Biochemist: The target is a two-component system response regulator from the Bacteroidota/Chlorobiota group.

Target sequence: MFLLHYLYLADYSMHNILIVEDEFIIAMLIEKQVRKLGYMVVGKVANGEGAIQRVKDGGVDLVLMDIKINGDLDGIQTMHEIQRFSTVPVIYITGNSDPATRERAMATNPSGYIIKPIETEALRVEIEAALGTST

Starting minibinder: QSPAEIRENPAIVKLQRLARELREAAKKDAKKARQVKNEIKRFVDENMPEEDARKVKAILKARYG

A model of the two together, with the target as the first chain:
């Protein structure tokens, strides 16, 4: 009883991460990195509309958001829409480091900003900072 | 440290770069896209666990033929 209850509480302490990335190999690799770090991946979505709906459905503790995604909204515009109804933190992931894009991203007060390719240790540091966790 | 233990750490980074290269090539250069797709297939077979290699190849088939 006590040990089983303790293990059950440990499962509830896992943080739930949403991945927003329209390149499927990269989404798979991010998922592998996130799971290796001990977090749960609650979804992989390929566009802003899917990201908005998934956050509305609840249970998302952190969004890993590619800035350049297909559709009507890029990742930054998507976070503007999410922030109308949620305080979920975001870490942006981008293949491009141009200053104008960075300024647009910073206006959403992100927890982090990662330039591709994504190294697992950089991802660990940014996730821990975003969630207030430490080892 | 064995070469297998070291290889897994850098393989994810290189595969991310190859995946981005494939996506860019697929927009404008079908010959280059085929070359990068084949490079990814060889790379995952040589440098990643079999399970990951199978997943990547399934994605390649579904998205790029």
């Amino acid at each position: 009883m006590f040990l089983l209850h303790y293990l059950y509480l440990a499962d509830y302490s896992m943080h739930n991460i949403l991945i927003v990335e329209d390149e499927f190999i990269i989404a798979m690799l991010i998922e592998k990195q996130v799971r290796k770090l001990g977090y749960m991946v609650v979804g992989k979505v390929a566009n802003g509309e899917g990201a908005i709906q998934r956050v509305k459905d609840g249970g998302v503790d952190l969004v890993l958001m590619d800035i350049k995604i297909n559709g009507d909204l890029d990742g930054i515009q998507t976070m503007h829409e999410i922030q109308r109804f949620s305080t979920v933190p975001v870490i942006y992931i981008t293949g491009n480091s141009d200053p104008a894009t960075r300024e647009r991203a910073m206006a959403t007060n992100p927890s982090g900003y990662i330039i591709k390719p994504i190294e697992t240790e950089a991802l660990r540091v940014e996730i821990e900072a975003a969630l207030g966790t430490s080892t | 440290q064995s070469p297998a233990e070291i290889r897994e750490n850098p393989a994810i980074v290189k595969l991310q770069r190859l995946a981005r290269e494939l996506r860019e090539a697929a927009k404008k250069d079908a010959k280059k896209a085929r070359q990068v797709k084949n490079e990814i297939k060889r790379f995952v077979d040589e440098n990643m666990p079999e399970e990951d290699a199978r997943k990547v190849k399934a994605i390649l088939k579904a998205r790029y033929g």

Structural biologist: Every structure and binding outcome here is a computed prediction, not a measurement.

Biochemist: What comes of changing binder Asn9 to Glu and Ile59 to Tyr?

Structural biologist: Asn9, in helix 1, has no steady partner; Ile59, in helix 3, lies against target Phe24, Ile25 and Met28. The pair is predicted to bind better and becomes the incumbent. Glu9 hydrogen-bonds to target Thr120, while Tyr59 trades Met28 for a hydrogen bond to target Glu23. Either new polar link could explain the gain.

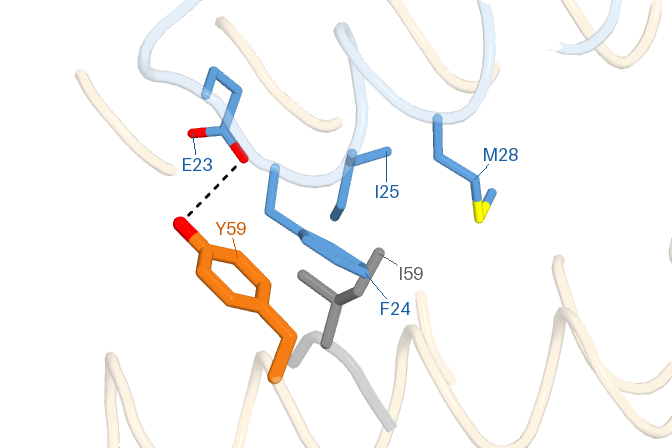
Ile59 to Tyr, with the old side chain gray, the new orange, and target Glu23, Phe24, Ile25 and Met28 blue. Throughout, dashed lines are the polar contacts of just the one model drawn; the discussion ignores those that don't recur across predictions.

Biochemist: And Ile12 to Phe, Gln16 to Ser and Arg17 to Ile, along binder helix 1?

Structural biologist: Ile12 touches target Leu29 and Gln33, and Arg17 meets Pro117. Gln16 contacts target Leu29, Pro117 and Ile118, hydrogen-bonding to the Ile118 backbone. This round comes out far behind in the prediction. Phe12 keeps contact, but Ile17 disengages and Ser16 seems too short for the backbone bond.

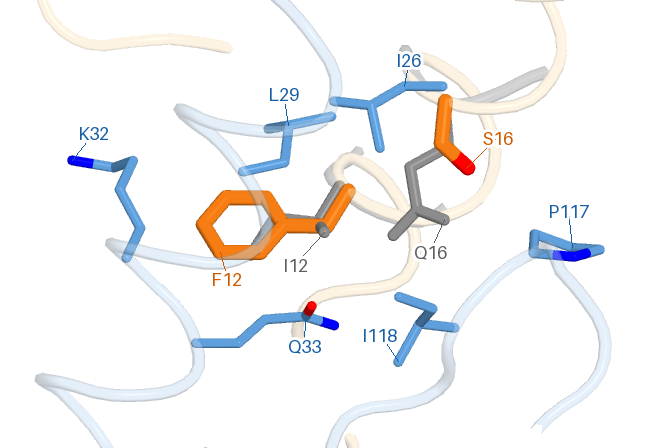
Ile12 to Phe and Gln16 to Ser, near target Leu29, Gln33, Pro117 and Ile118.

Biochemist: What about Leu15 to Tyr with Gln16 to Arg?

Structural biologist: Leu15 rests on target Ile25 and Leu29, beside the backbone-bonding Gln16. The combination is computed to be strongly unfavorable. No reliable pose emerges, so crowding by the larger side chains is only a guess.

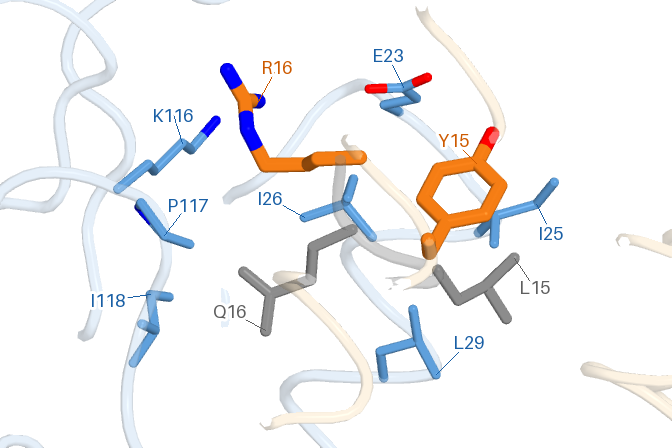
Leu15 to Tyr and Gln16 to Arg, near target Ile25, Leu29 and Ile118.

Biochemist: Ile12 to Thr and Ala19 to Arg?

Structural biologist: Ile12 meets target Leu29 and Gln33; Ala19 nestles against Ile25 and Ile26. This design is much less likely to bind, by the model. Thr12 retains only Leu29, and Arg19 leaves Ile26 while forming a salt bridge with target Glu23. A long, charged residue may fit that hydrophobic spot poorly, though the replacements aren't separated.

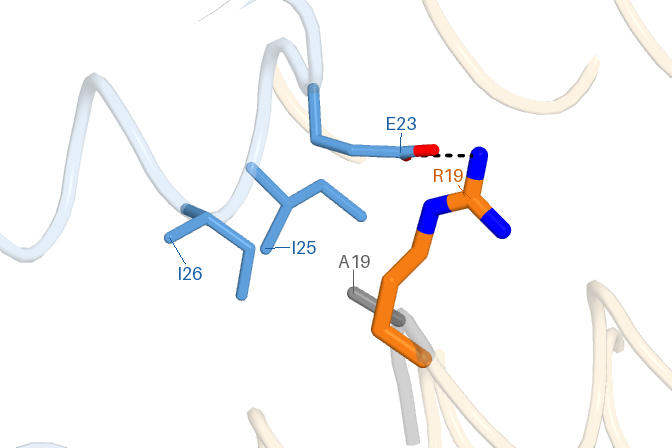
Ala19 to Arg, with target Glu23, Ile25 and Ile26.

Biochemist: How do Ile12 to Asn and Tyr64 to Lys fare?

Structural biologist: Ile12 has those same partners, and Tyr64 grazes target Glu23. The prediction is about level, so the incumbent stays. Asn12 keeps both partners, suggesting some tolerance for polarity, and Lys64 makes no lasting contact.

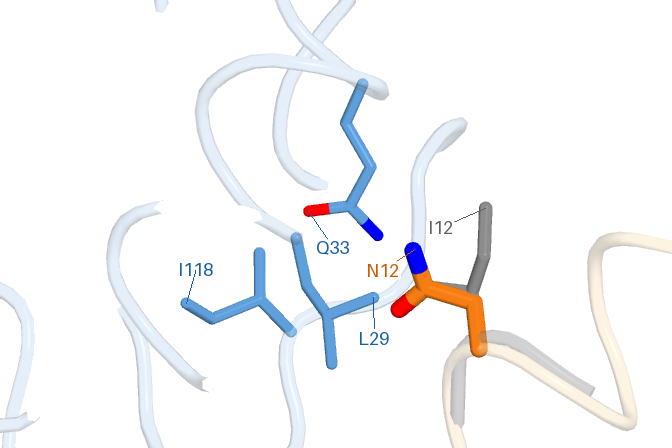
Ile12 to Asn, with target Leu29, Gln33 and Ile118.

Biochemist: Arg20 to Met, together with Met48 to Phe?

Structural biologist: Arg20 leans on target Ile26 and Lys116, while Met48, in a binder loop, just brushes Leu29. The pair is predicted to boost binding and is carried forward. Met20 keeps the Lys116 contact without a like charge, and Phe48 settles onto Leu29. Reduced repulsion, better hydrophobic coverage or both may contribute.

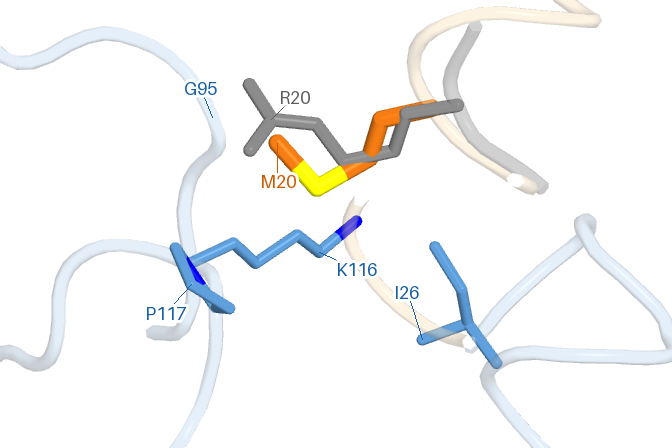
Arg20 to Met, with target Ile26, Gly95, Lys116 and Pro117.

Biochemist: What do Ala25 to Gln and Ala62 to Arg do?

Structural biologist: Neither binder alanine engages the target. Predicted binding is essentially unchanged, and neither replacement is kept. The new side chains find no partners either.

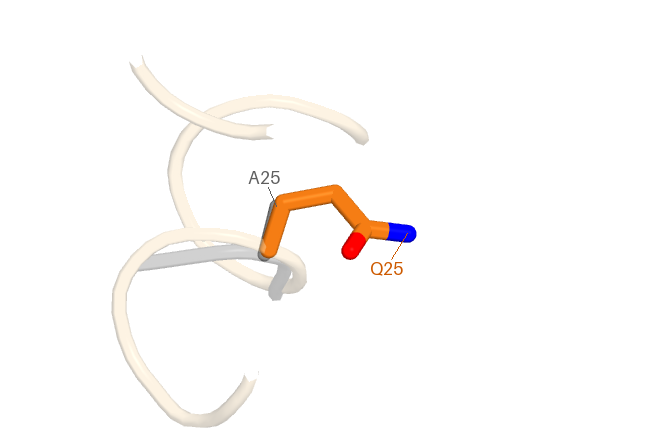
Ala25 to Gln, with no target residue nearby.

Biochemist: And Lys31 to Ala alongside Ala62 to Arg?

Structural biologist: Lys31, in binder helix 2, also lies off the interface. The model gives a near tie, leaving the incumbent in place. Both positions remain out of contact.

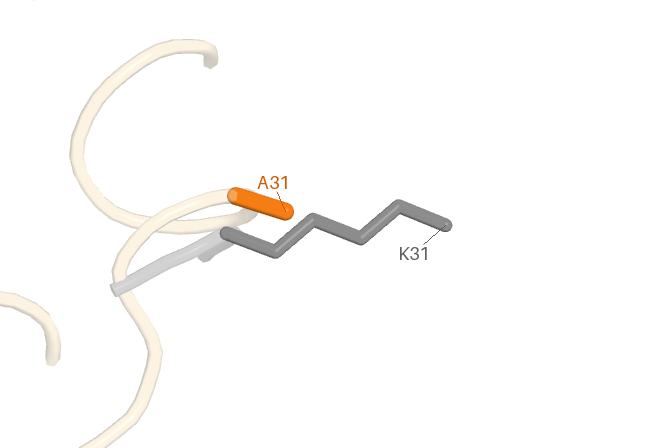
Lys31 to Ala, with no target residue close enough to draw.

Biochemist: What about Asp52 to Val and Tyr59 to Val, in helix 3?

Structural biologist: Asp52 forms a salt bridge with target Lys32; Tyr59 bonds to Glu23 and covers Phe24 and Ile25. The variant is predicted to bind worse. Val52 only skims target Met28, and Val59 keeps just the hydrophobic contacts. Losing the polar links probably matters.

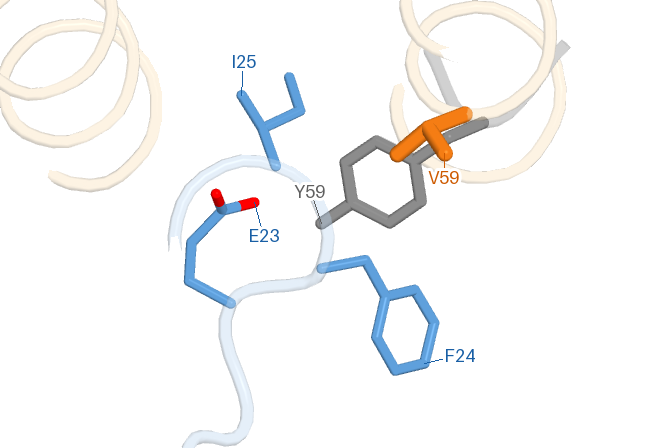
Tyr59 to Val, with target Glu23, Phe24 and Ile25.

Biochemist: Met20 to Glu and Val56 to Gly?

Structural biologist: Met20 touches target Lys116, and Val56 sits on Ile25 and Met28. These replacements are predicted to diminish binding sharply. Glu20 loses steady contact, Gly56 hardly reaches the target, and binder Asp52 loses its salt bridge. Glycine plausibly leaves a gap and loosens the helix, but Glu20 may share the blame.

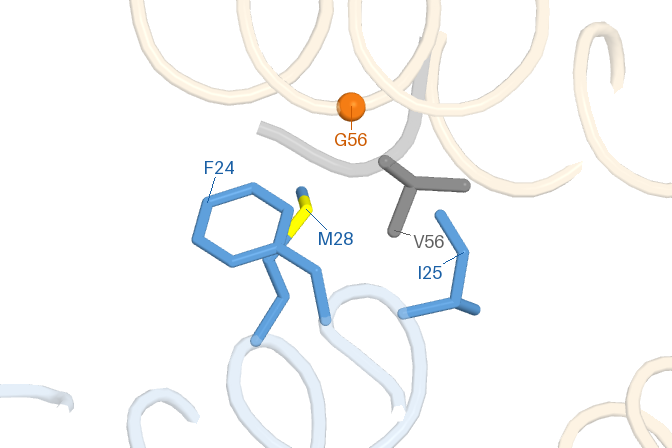
Val56 to Gly, with the old binder laid onto the new pose beside target Phe24, Ile25 and Met28.

Biochemist: How about Glu5 to Ser and Lys55 to Ser?

Structural biologist: Glu5 contacts target Lys36, and Lys55 target Phe24. The computed result hardly moves, so the incumbent stands. Ser5 nearly loses Lys36 while Ser55 still reaches Phe24, suggesting neither long side chain is essential.

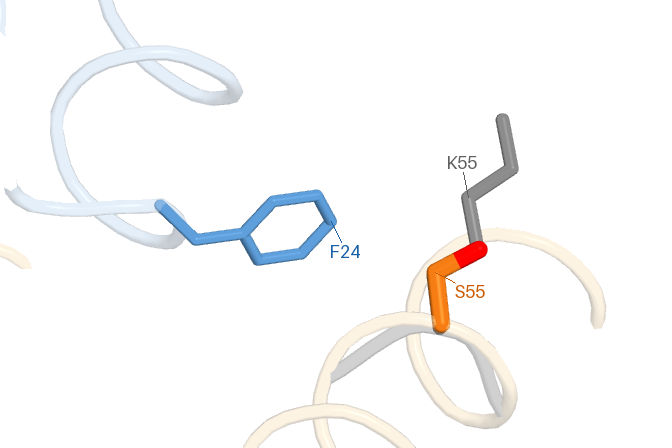
Lys55 to Ser, beside target Phe24.

Biochemist: Glu5 to Met with Glu9 to Gln?

Structural biologist: Glu5 lies against target Lys36, and Glu9 bonds to Thr120. This round is a draw in the prediction and isn't kept. Met5 and Gln9 preserve those contacts, so position 9 apparently relies on hydrogen bonding more than charge.

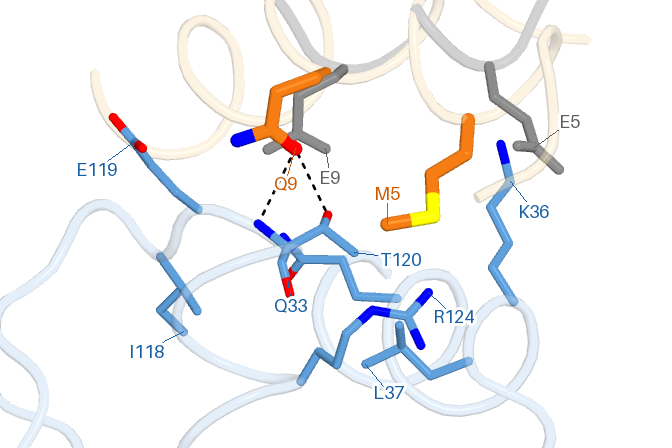
Glu5 to Met and Glu9 to Gln, near target Lys36, Glu119 and Thr120.

Biochemist: What happens with Gln16 to Phe and Tyr59 to Lys?

Structural biologist: Gln16 hydrogen-bonds to target Gln33 and the Ile118 backbone, and Tyr59 to target Glu23. The pair comes out behind in the prediction. Phe16 spreads over target residues including Ile26, Leu29 and Ile30, while Lys59 retains only Phe24. Those hydrogen bonds vanish, and the added hydrophobic contact seemingly cannot compensate.

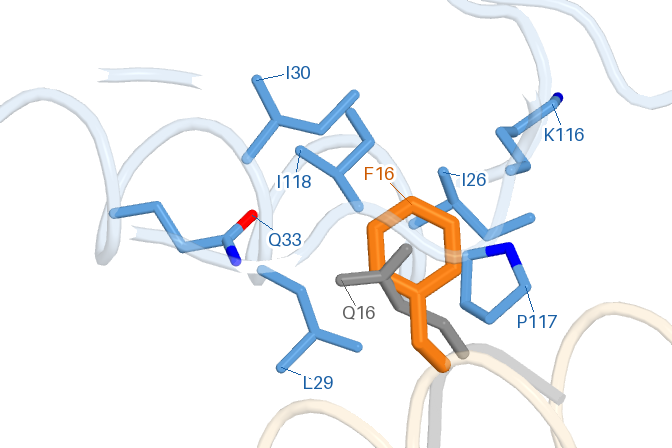
Gln16 to Phe, among target Ile26, Leu29, Ile30, Gln33 and Ile118.

Biochemist: Ala30 to Pro and Asn38 to Asp?

Structural biologist: Both sit in binder helix 2 without steady target contacts. Modelled binding stays about the same, and the incumbent remains. Neither new residue engages the target.

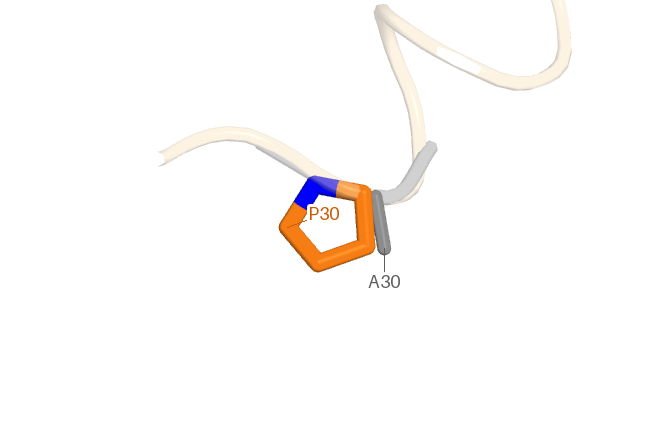
Ala30 to Pro, with no target residue in range.

Biochemist: And Glu24 to Lys with Val56 to Ile?

Structural biologist: Binder Glu24 has no target partner; Val56 covers target Ile25 and Met28. The pair is computed to be neutral and is set aside. Lys24 stays unengaged and Ile56 covers the same patch, which apparently accepts either branched side chain.

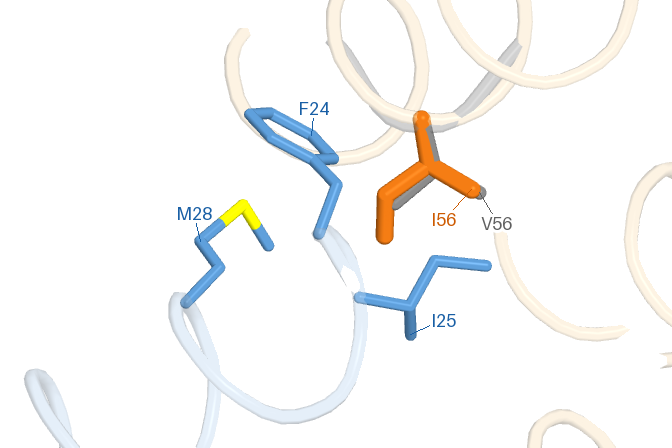
Val56 to Ile, with target Phe24, Ile25 and Met28.

Biochemist: What about Pro10 to Ala, Asn47 to Glu and Asp52 to Glu?

Structural biologist: Only Asp52 engages the target, through its salt bridge to Lys32. This round comes out ahead in the prediction and becomes the incumbent. Glu52 keeps the bridge and also lies against target Met28 and Lys32, while binder Glu8 takes over target Lys36 from Glu5. The longer reach at 52 is a plausible cause, though Ala10 and Glu47 could help without touching the target.

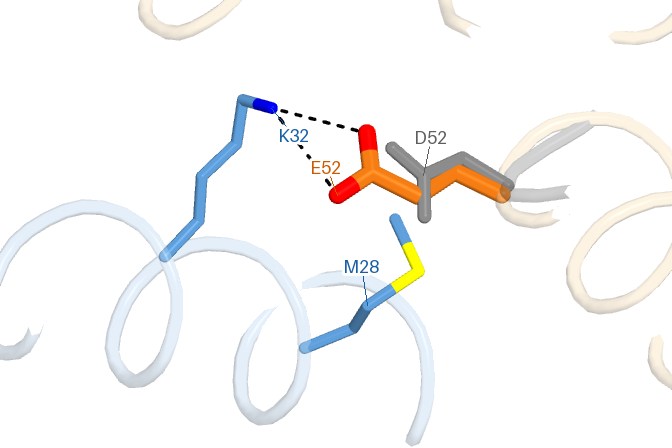
Asp52 to Glu, with target Met28 and Lys32.

Biochemist: Which design is best overall?

Structural biologist: That incumbent, carrying Glu9, Ala10, Met20, Glu47, Phe48, Glu52 and Tyr59. It is predicted to bind far better than the start, with a confidently modelled interface.

Final sequence: QSPAEIREEAAIVKLQRLAMELREAAKKDAKKARQVKNEIKRFVDEEFPEEEARKVKAYLKARYG

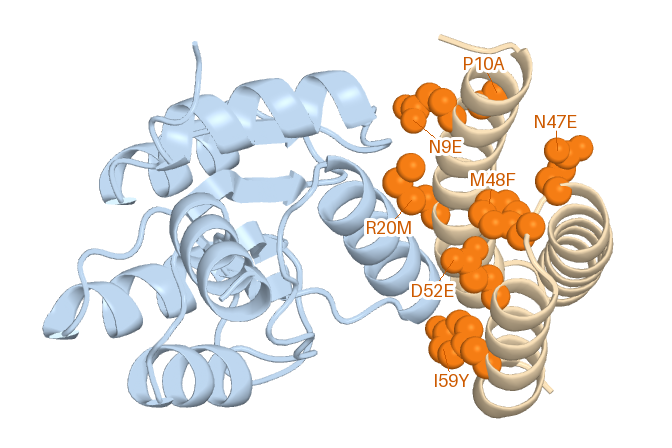
The final complex, with the target pale blue, the binder pale orange and side chains that differ from the start as orange spheres.

Biochemist: So what does this target want from a binder?

Structural biologist: The predictions favor hydrophobic coverage of target Phe24, Ile25, Ile26, Met28 and Leu29, here by binder Leu15, a small Ala19, Phe48, Val or Ile at 56, and Tyr59. Around that patch they favor polar links from binder to target: Gln16 to the Ile118 backbone, Glu or Gln at 9 to Thr120, Tyr59 to Glu23, and Glu52 to Lys32. Uncharged Met20 appears to suit the spot beside target Lys116.

They argue against extra bulk at binder positions 15 and 19, glycine at 56, and giving up the polar links at 16, 52 and 59, although each lesson is inferred from combined replacements. Rounds confined to positions off the interface leave predicted binding about where it is.